Student: The target is galectin from Esox lucius: MTITVKGMVKPNAKKFALNLSKGNDIALHVNPRFDEMGKKTIVCNSMIGGRWGKEERHNTYFPFIQGNPFEMKIMCTDMEFKVAVNNIQFIDFKNRIHDLASIKMLDVHCDITLTSVDIISI

The starting nanobody, numbered sequentially along its chain, is: QVQLVQSGGGLVQAGGSLRLSCAASVRVSSLEVAGWYRQAPGKQRELVADIYKDGSTEYADSGKGRFTISRDNAKNTVYLQMNRLKPEDTAVYYCHAIKRLLILFRAWGQGTQVTVSS

Computed backbone of the complex, before any changes:
Amino acid sequence: MTITVKGMVKPNAKKFALNLSKGNDIALHVNPRFDEMGKKTIVCNSMIGGRWGKEERHNTYFPFIQGNPFEMKIMCTDMEFKVAVNNIQFIDFKNRIHDLASIKMLDVHCDITLTSVDIISI
Amino acid sequence: QVQLVQSGGGLVQAGGSLRLSCAASVRVSSLEVAGWYRQAPGKQRELVADIYKDGSTEYADSGKGRFTISRDNAKNTVYLQMNRLKPEDTAVYYCHAIKRLLILFRAWGQGTQVTVSS
């Protein structure tokens, strides 16, 4: 399964989030933060049984620019998620649910404006 | 794509009424779900009301009997009529919509402040 999200980052964006969920569980939470203690970081996590897991932080590459368009692709398998922005893959996140078929919801919210969302089976 | 543009809201006296509107860039009749959540400062975002593709509705207990969700398919708009408003209804109200793709996709509106004065 490949997800392609195209959008615009708002000019005063503070954060946004993308979630892939199985009911109340979150298999992939991708959370770009534009000012966390003066730094730009992308926080990735999962939520299982109402509890957040171990955060994986990405501090060295932040491809989102306030006021600018982006294209995000997520390659999803039973084992992992691979995230690319503007054709540069920089995140690998383990699928802690281990069952891609059970993940039924994509949610994208906060400080972006979406222009398109495409989801295909590969 | 699903873009949701909210209107309505503002400041109202306790006991008053407001109607929130959420205009969709897609046909609202094609959405699996459309509705509202709200978020008060320091609280989690909570369901207020949903309308489903088949026309059935769901209301959170906090607004049951006071709030009415409806849709106008010709205008691609979903409405939340809020009556007998209380100060505890003060929150940012977010419309949401769920569209069926290969999996379900949820989009959110920009948020509308509702402030109910005592």
């Amino acid at each position: 399964m490949t997800i392609t999200v195209k959008g615009m980052v708002k000019p005063n964006a503070k954060k946004f989030a993308l979630n892939l969920s199985k009911g109340n569980d979150i298999a992939l939470h991708v959370n770009p933060r534009f000012d966390e203690m003066g730094k730009k970081t992308i926080v990735c996590n999962s939520m299982i049984g109402g509890r957040w897991g171990k955060e994986e932080r990405h501090n060295t590459y932040f491809p989102f620019i306030q006021g600018n368009p982006f294209e995000m692709k997520i390659m999803c398998t039973d084992m992992e998620f691979k995230v690319a922005v503007n054709n540069i893959q920089f995140i690998d996140f383990k699928n802690r649910i281990h069952d891609l078929a059970s993940i039924k919801m994509l949610d994208v919210h906060c400080d972006i404006t979406l222009t398109s969302v495409d989801i295909i089976s590969i | 794509q699903v873009q949701l543009v909210q209107s309505g809201g503002g400041l109202v006296q306790a006991g008053g009424s407001l109607r929130l509107s959420c205009a969709a860039s897609v046909r609202v009749s094609s959405l699996e779900v459309a509705g509202w959540y709200r978020q008060a400062p320091g609280k989690q975002r909570e369901l207020v009301a949903d309308i489903y593709k088949d026309g059935s509705t769901e209301y959170a207990d906090s607004g049951k009997g006071r709030f009415t969700i409806s849709r106008d398919n010709a205008k691609n708009t979903v409405y939340l009529q809020m009556n007998r408003l209380k100060p505890e209804d003060t929150a940012v109200y977010y419309c949401h919509a769920i569209k069926r793709l290969l999996i379900l996709f949820r989009a959110w509106g920009q948020g509308t402040q509702v402030t109910v004065s005592s």

Tutor: All structures and outcomes here are predictions from a structural model, plausible but untested by experiment.

Student: The first round is R106->G in the binder's CDR3 loop. What happens?

Tutor: The arginine forms a salt bridge with target D107, and its backbone hydrogen-bonds to that of target L106. With glycine, predicted binding is greatly reduced. No reliable pose emerges, perhaps because glycine removes the charge pair and loosens the backbone.

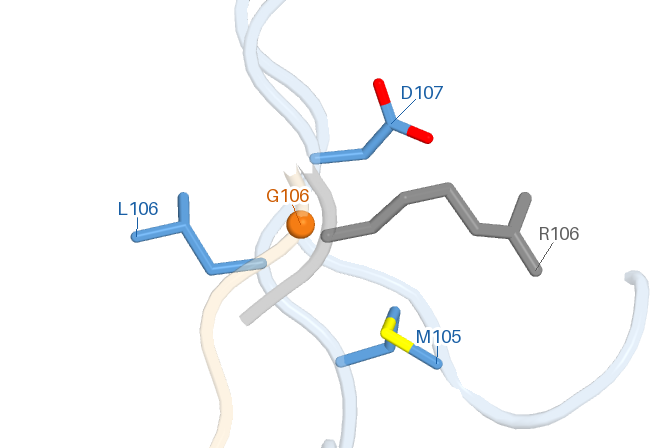
R106->G overlaid on the earlier pose, with the old side chain gray, the new residue orange, and target M105, L106 and D107 blue. Each close-up shows one of several predicted models, with close polar atoms joined by dashes; some don't hold up in repeat predictions, and the text doesn't count them.

Student: What about A107->V, at a CDR3 alanine with no consistent target contact?

Tutor: Predicted binding is improved, making this the best design so far. Valine only grazes target V108, but binder R106 gains a backbone hydrogen bond to that residue. A beta-branched side chain may favor the extended shape needed to pair with a target strand.

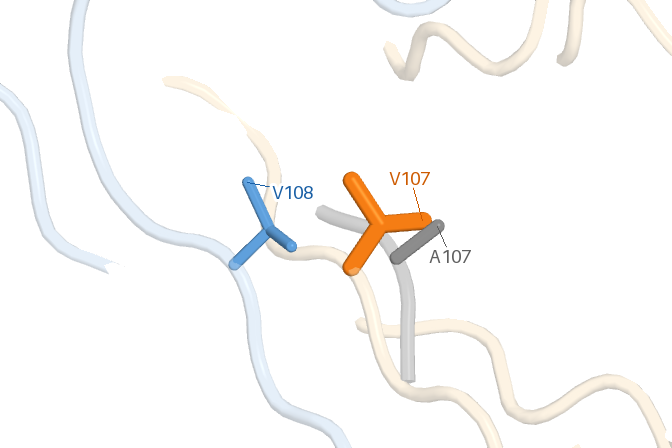
A107->V beside target V108.

Student: How does L102->D + F105->V fare, also in CDR3?

Tutor: Binder L102 lies against target M1, I119, I120 and S121, and F105 against target L106, L114 and V117. The pair outperforms the best design so far in silico and is kept. D102 touches target I119 and hydrogen-bonds to its backbone, while V105 retains target L106 and V117. This round alone cannot assign credit to either edit.

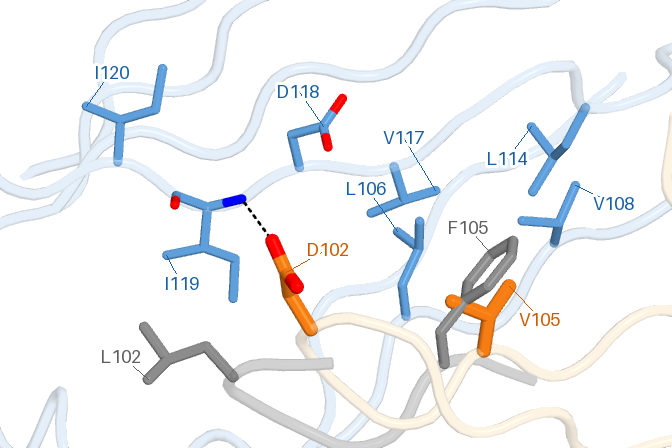
L102->D + F105->V with target residues including L106, L114, V117 and I119.

Student: And L104->I + R106->K?

Tutor: Binder L104 pairs its backbone with target K104 and L106. R106 does so with target L106 and V108, alongside its salt bridge, and both touch target M105. Predicted binding falls sharply, with no dependable pose. Altered branching or a reshaped positive group could be responsible.

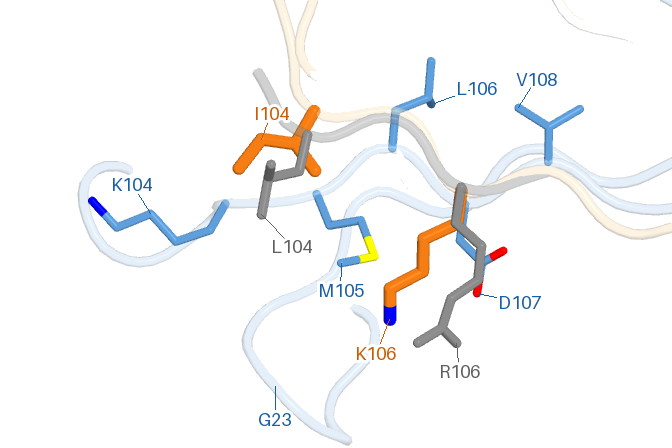
L104->I + R106->K overlaid on the earlier pose, near target K104 through V108.

Student: What does R106->K do alone, given the arginine's salt bridge to target D107?

Tutor: It underperforms by a wide margin in silico. Lysine preserves the backbone bonds and still touches target M105 and D107, but the salt bridge disappears. A new backbone bond between binder Q1 and target T115 does not compensate. Arginine's reach and flat guanidinium group probably matter beyond its charge.

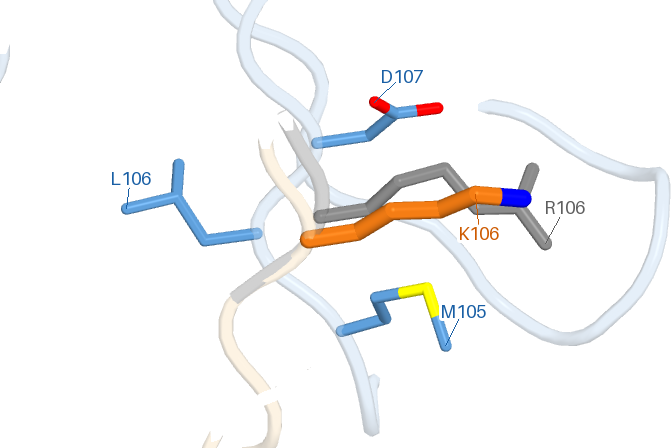
R106->K with target M105, L106 and D107.

Student: Binder L101, in CDR3, rests on target V117. What comes of L101->P?

Tutor: Predicted binding is strongly reduced, and the binder's placement becomes uncertain. Proline restricts the backbone and lacks leucine's reach, so it may distort the loop.

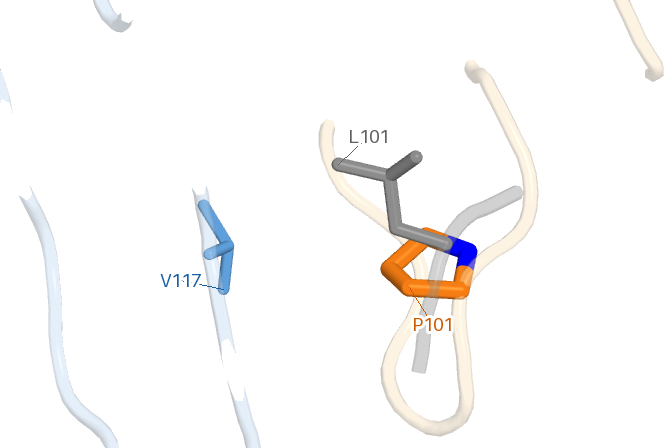
L101->P beside target V117.

Student: Then I98->T + L101->Y, where these CDR3 residues touch target M105 and V117, respectively?

Tutor: This pair underperforms in silico. T98 makes no lasting contact, Y101 only brushes target V117, and binder framework residue W108 loses a hydrogen bond to target H109. Poorer nonpolar packing is a plausible cause, though the edits' effects cannot be separated.

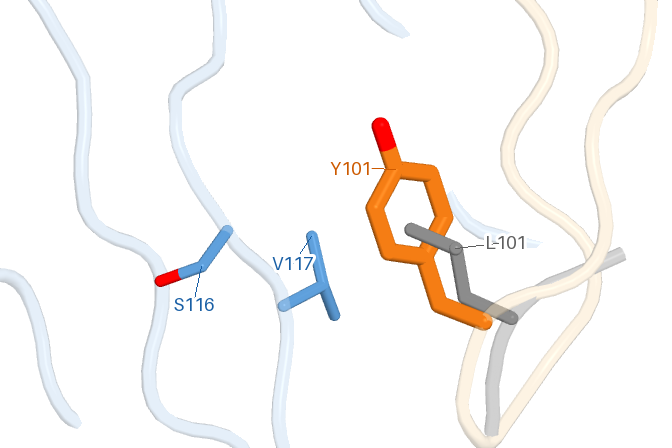
L101->Y with target S116 and V117.

Student: V105->F restores the original ring where valine meets target L106 and V117. What follows?

Tutor: A large reduction in predicted binding. Phenylalanine also reaches target L114, so the contacts alone do not explain it. The ring may fit awkwardly, and the result suggests that F105->V contributes to the earlier paired gain.

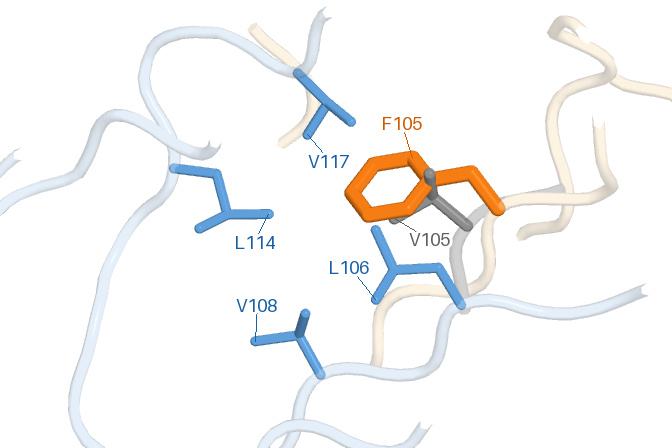
V105->F among target L106, V108, L114 and V117.

Student: How about D102->L + V105->H?

Tutor: Binder D102 bonds to the backbone of target I119, and V105 sits against target L106 and V117. The variant heavily underperforms in silico and has no trustworthy pose. A polar ring on that nonpolar patch could be costly, as could losing the hydrogen bond.

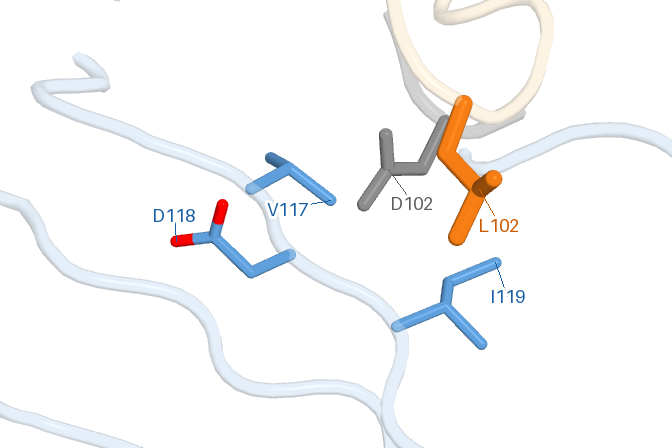
D102->L overlaid on the earlier pose, near target V117, D118 and I119.

Student: Binder L104 touches target M105 and pairs with the backbone on either side of it. What does L104->F do?

Tutor: Predicted binding is essentially unchanged, and leucine stays. Phenylalanine makes the same contacts, which suggests that this position works largely through its backbone and gains little from extra bulk.

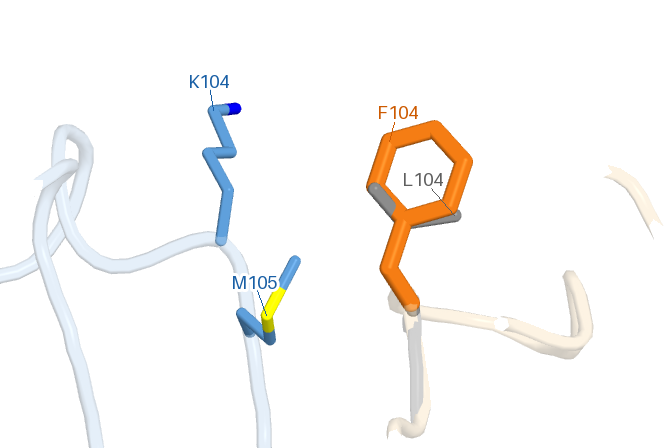
L104->F with target K104 and M105.

Student: And V105->L, again replacing the valine against target L106 and V117?

Tutor: It outperforms valine in silico and becomes the best design so far. Leucine adds target L114, while binder L101 regains a contact with target I119. Phenylalanine reaches the same residues as L105, so leucine's advantage probably lies in its shape.

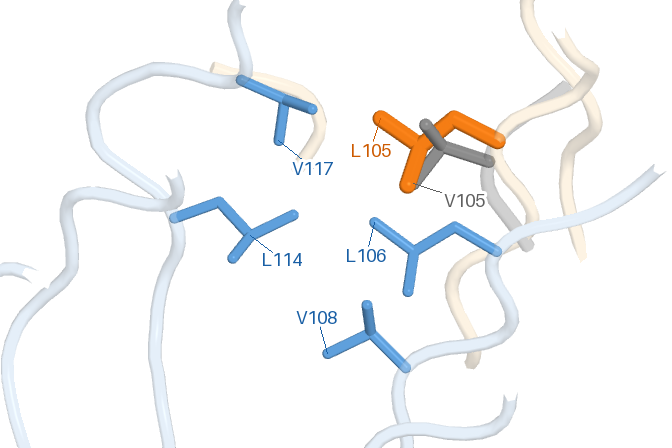
V105->L among target L106, V108, L114 and V117.

Student: With that leucine spanning target L106, L114 and V117, what happens with L105->M?

Tutor: Predicted binding is much reduced. Methionine retains only target V117. Although it is also hydrophobic, its flexible, unbranched chain seems to fill the patch less well.

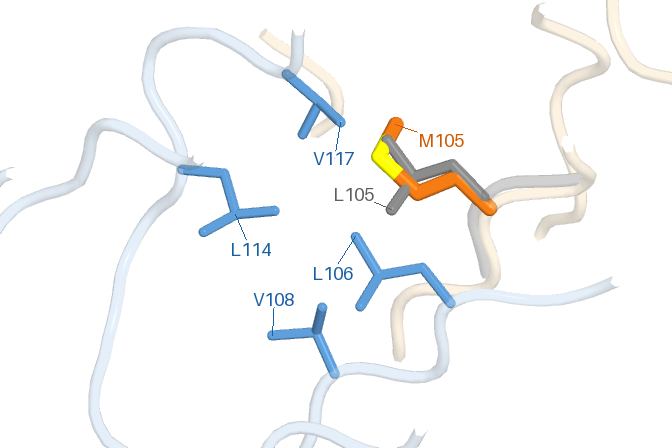
L105->M with target L106, V108, L114 and V117.

Student: What about L101->M + I103->D in CDR3?

Tutor: Binder L101 contacts target V117 and I119, and binder I103 nestles against target K104, M105 and I119. Together the edits greatly reduce predicted binding, leaving no convincing pose. Burying a charge among mostly nonpolar neighbors is a likely penalty, but methionine may contribute too.

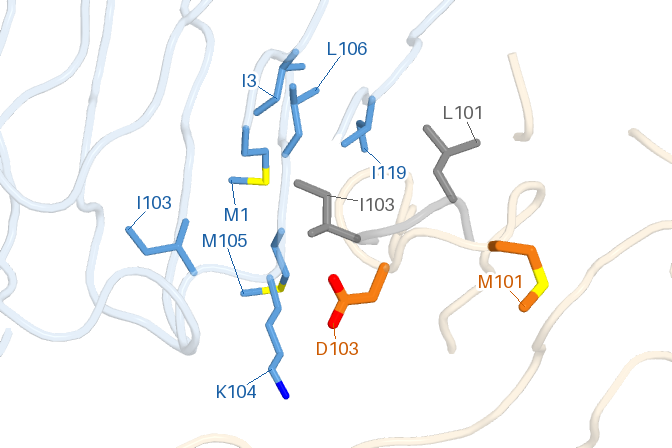
L101->M + I103->D with target residues including K104, M105 and I119.

Student: I103->A + R106->L changes that same isoleucine and the arginine paired with target D107. How does it do?

Tutor: It underperforms severely in silico, and the model cannot place it confidently. Alanine offers less packing surface and leucine cannot form a salt bridge, so either could be at fault.

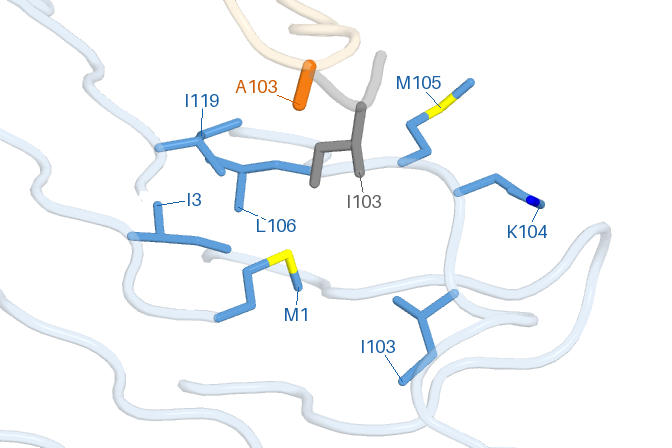
I103->A overlaid on the earlier pose, near target K104, M105 and I119.

Student: What is the effect of D102->Y?

Tutor: In the best design so far, D102 simply leans on target I119, without its earlier hydrogen bond. Predicted binding is about the same with tyrosine, so aspartate remains. Tyrosine touches target M1, I119 and S121 and hydrogen-bonds to S121. These added contacts bring no clear benefit, suggesting a tolerant position.

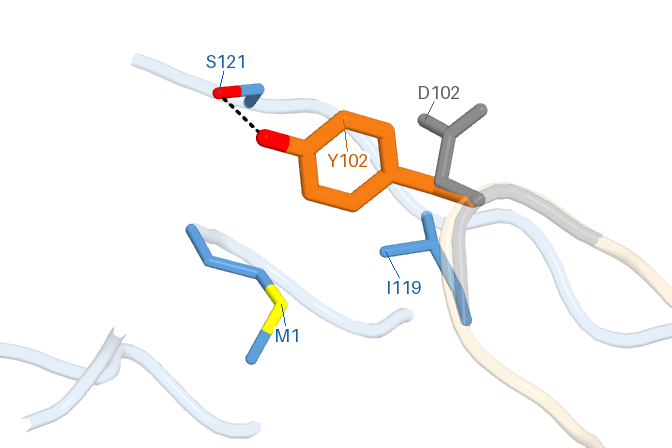
D102->Y with target M1, I119 and S121.

Student: And R106->L by itself, where arginine lies along target M105 through V108?

Tutor: Predicted binding drops steeply, and no pose is credible. As with glycine and lysine, losing the salt bridge to target D107 is the likeliest explanation.

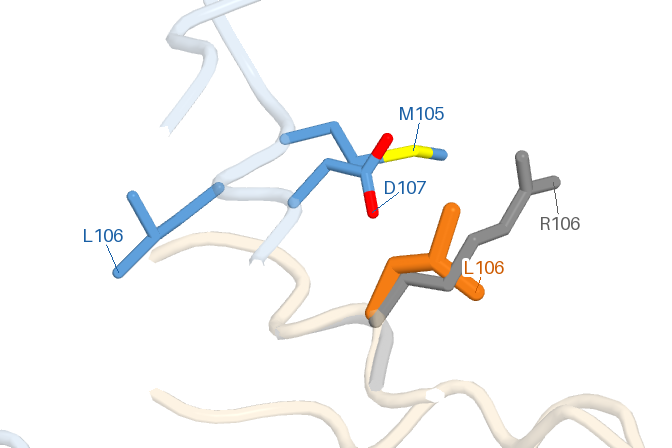
R106->L with target M105, L106 and D107.

Student: Binder V107 makes only glancing contact with target V108 and L114. What does V107->A do?

Tutor: It greatly underperforms in silico. Alanine still grazes target V108 but misses L114, and binder I103 loses contact with target M105. Such small changes hardly explain the drop, so valine may mainly shape the loop.

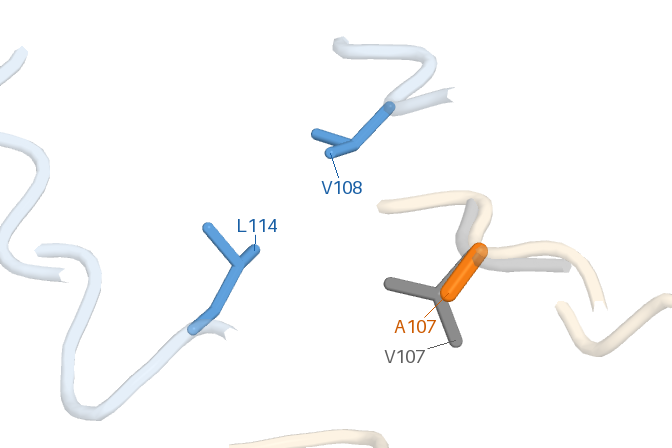
V107->A beside target V108 and L114.

Student: Which design is best overall?

Tutor: The one carrying L102->D + F105->L + A107->V. Its predicted binding is greatly improved over the start, with moderate confidence in the modelled interface. Its sequence is: QVQLVQSGGGLVQAGGSLRLSCAASVRVSSLEVAGWYRQAPGKQRELVADIYKDGSTEYADSGKGRFTISRDNAKNTVYLQMNRLKPEDTAVYYCHAIKRLDILLRVWGQGTQVTVSS

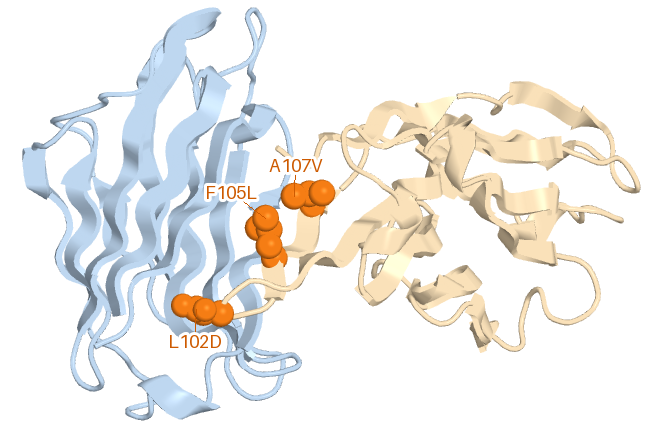
The final complex, with the target pale blue, the binder pale orange and side chains that differ from the start as orange spheres.

Student: What does this target want from a binder?

Tutor: The predictions favor a CDR3 running alongside the target strand from K104 to V108, paired through the backbones of binder positions 104 and 106. They favor arginine at 106 for the salt bridge to target D107, valine at 107, and leucine at 105 against target L106, L114 and V117. Binder L101 and I103 extend the nonpolar packing, while framework W108 hydrogen-bonds to target D107 and H109.

There is some freedom at binder position 102, for aspartate or tyrosine, and at 104, for leucine or phenylalanine. The predictions argue against replacing binder R106, shrinking 107 to alanine, placing proline at 101, or using phenylalanine or methionine at 105. Small or charged residues at 103 also look risky, though that evidence comes only from paired edits.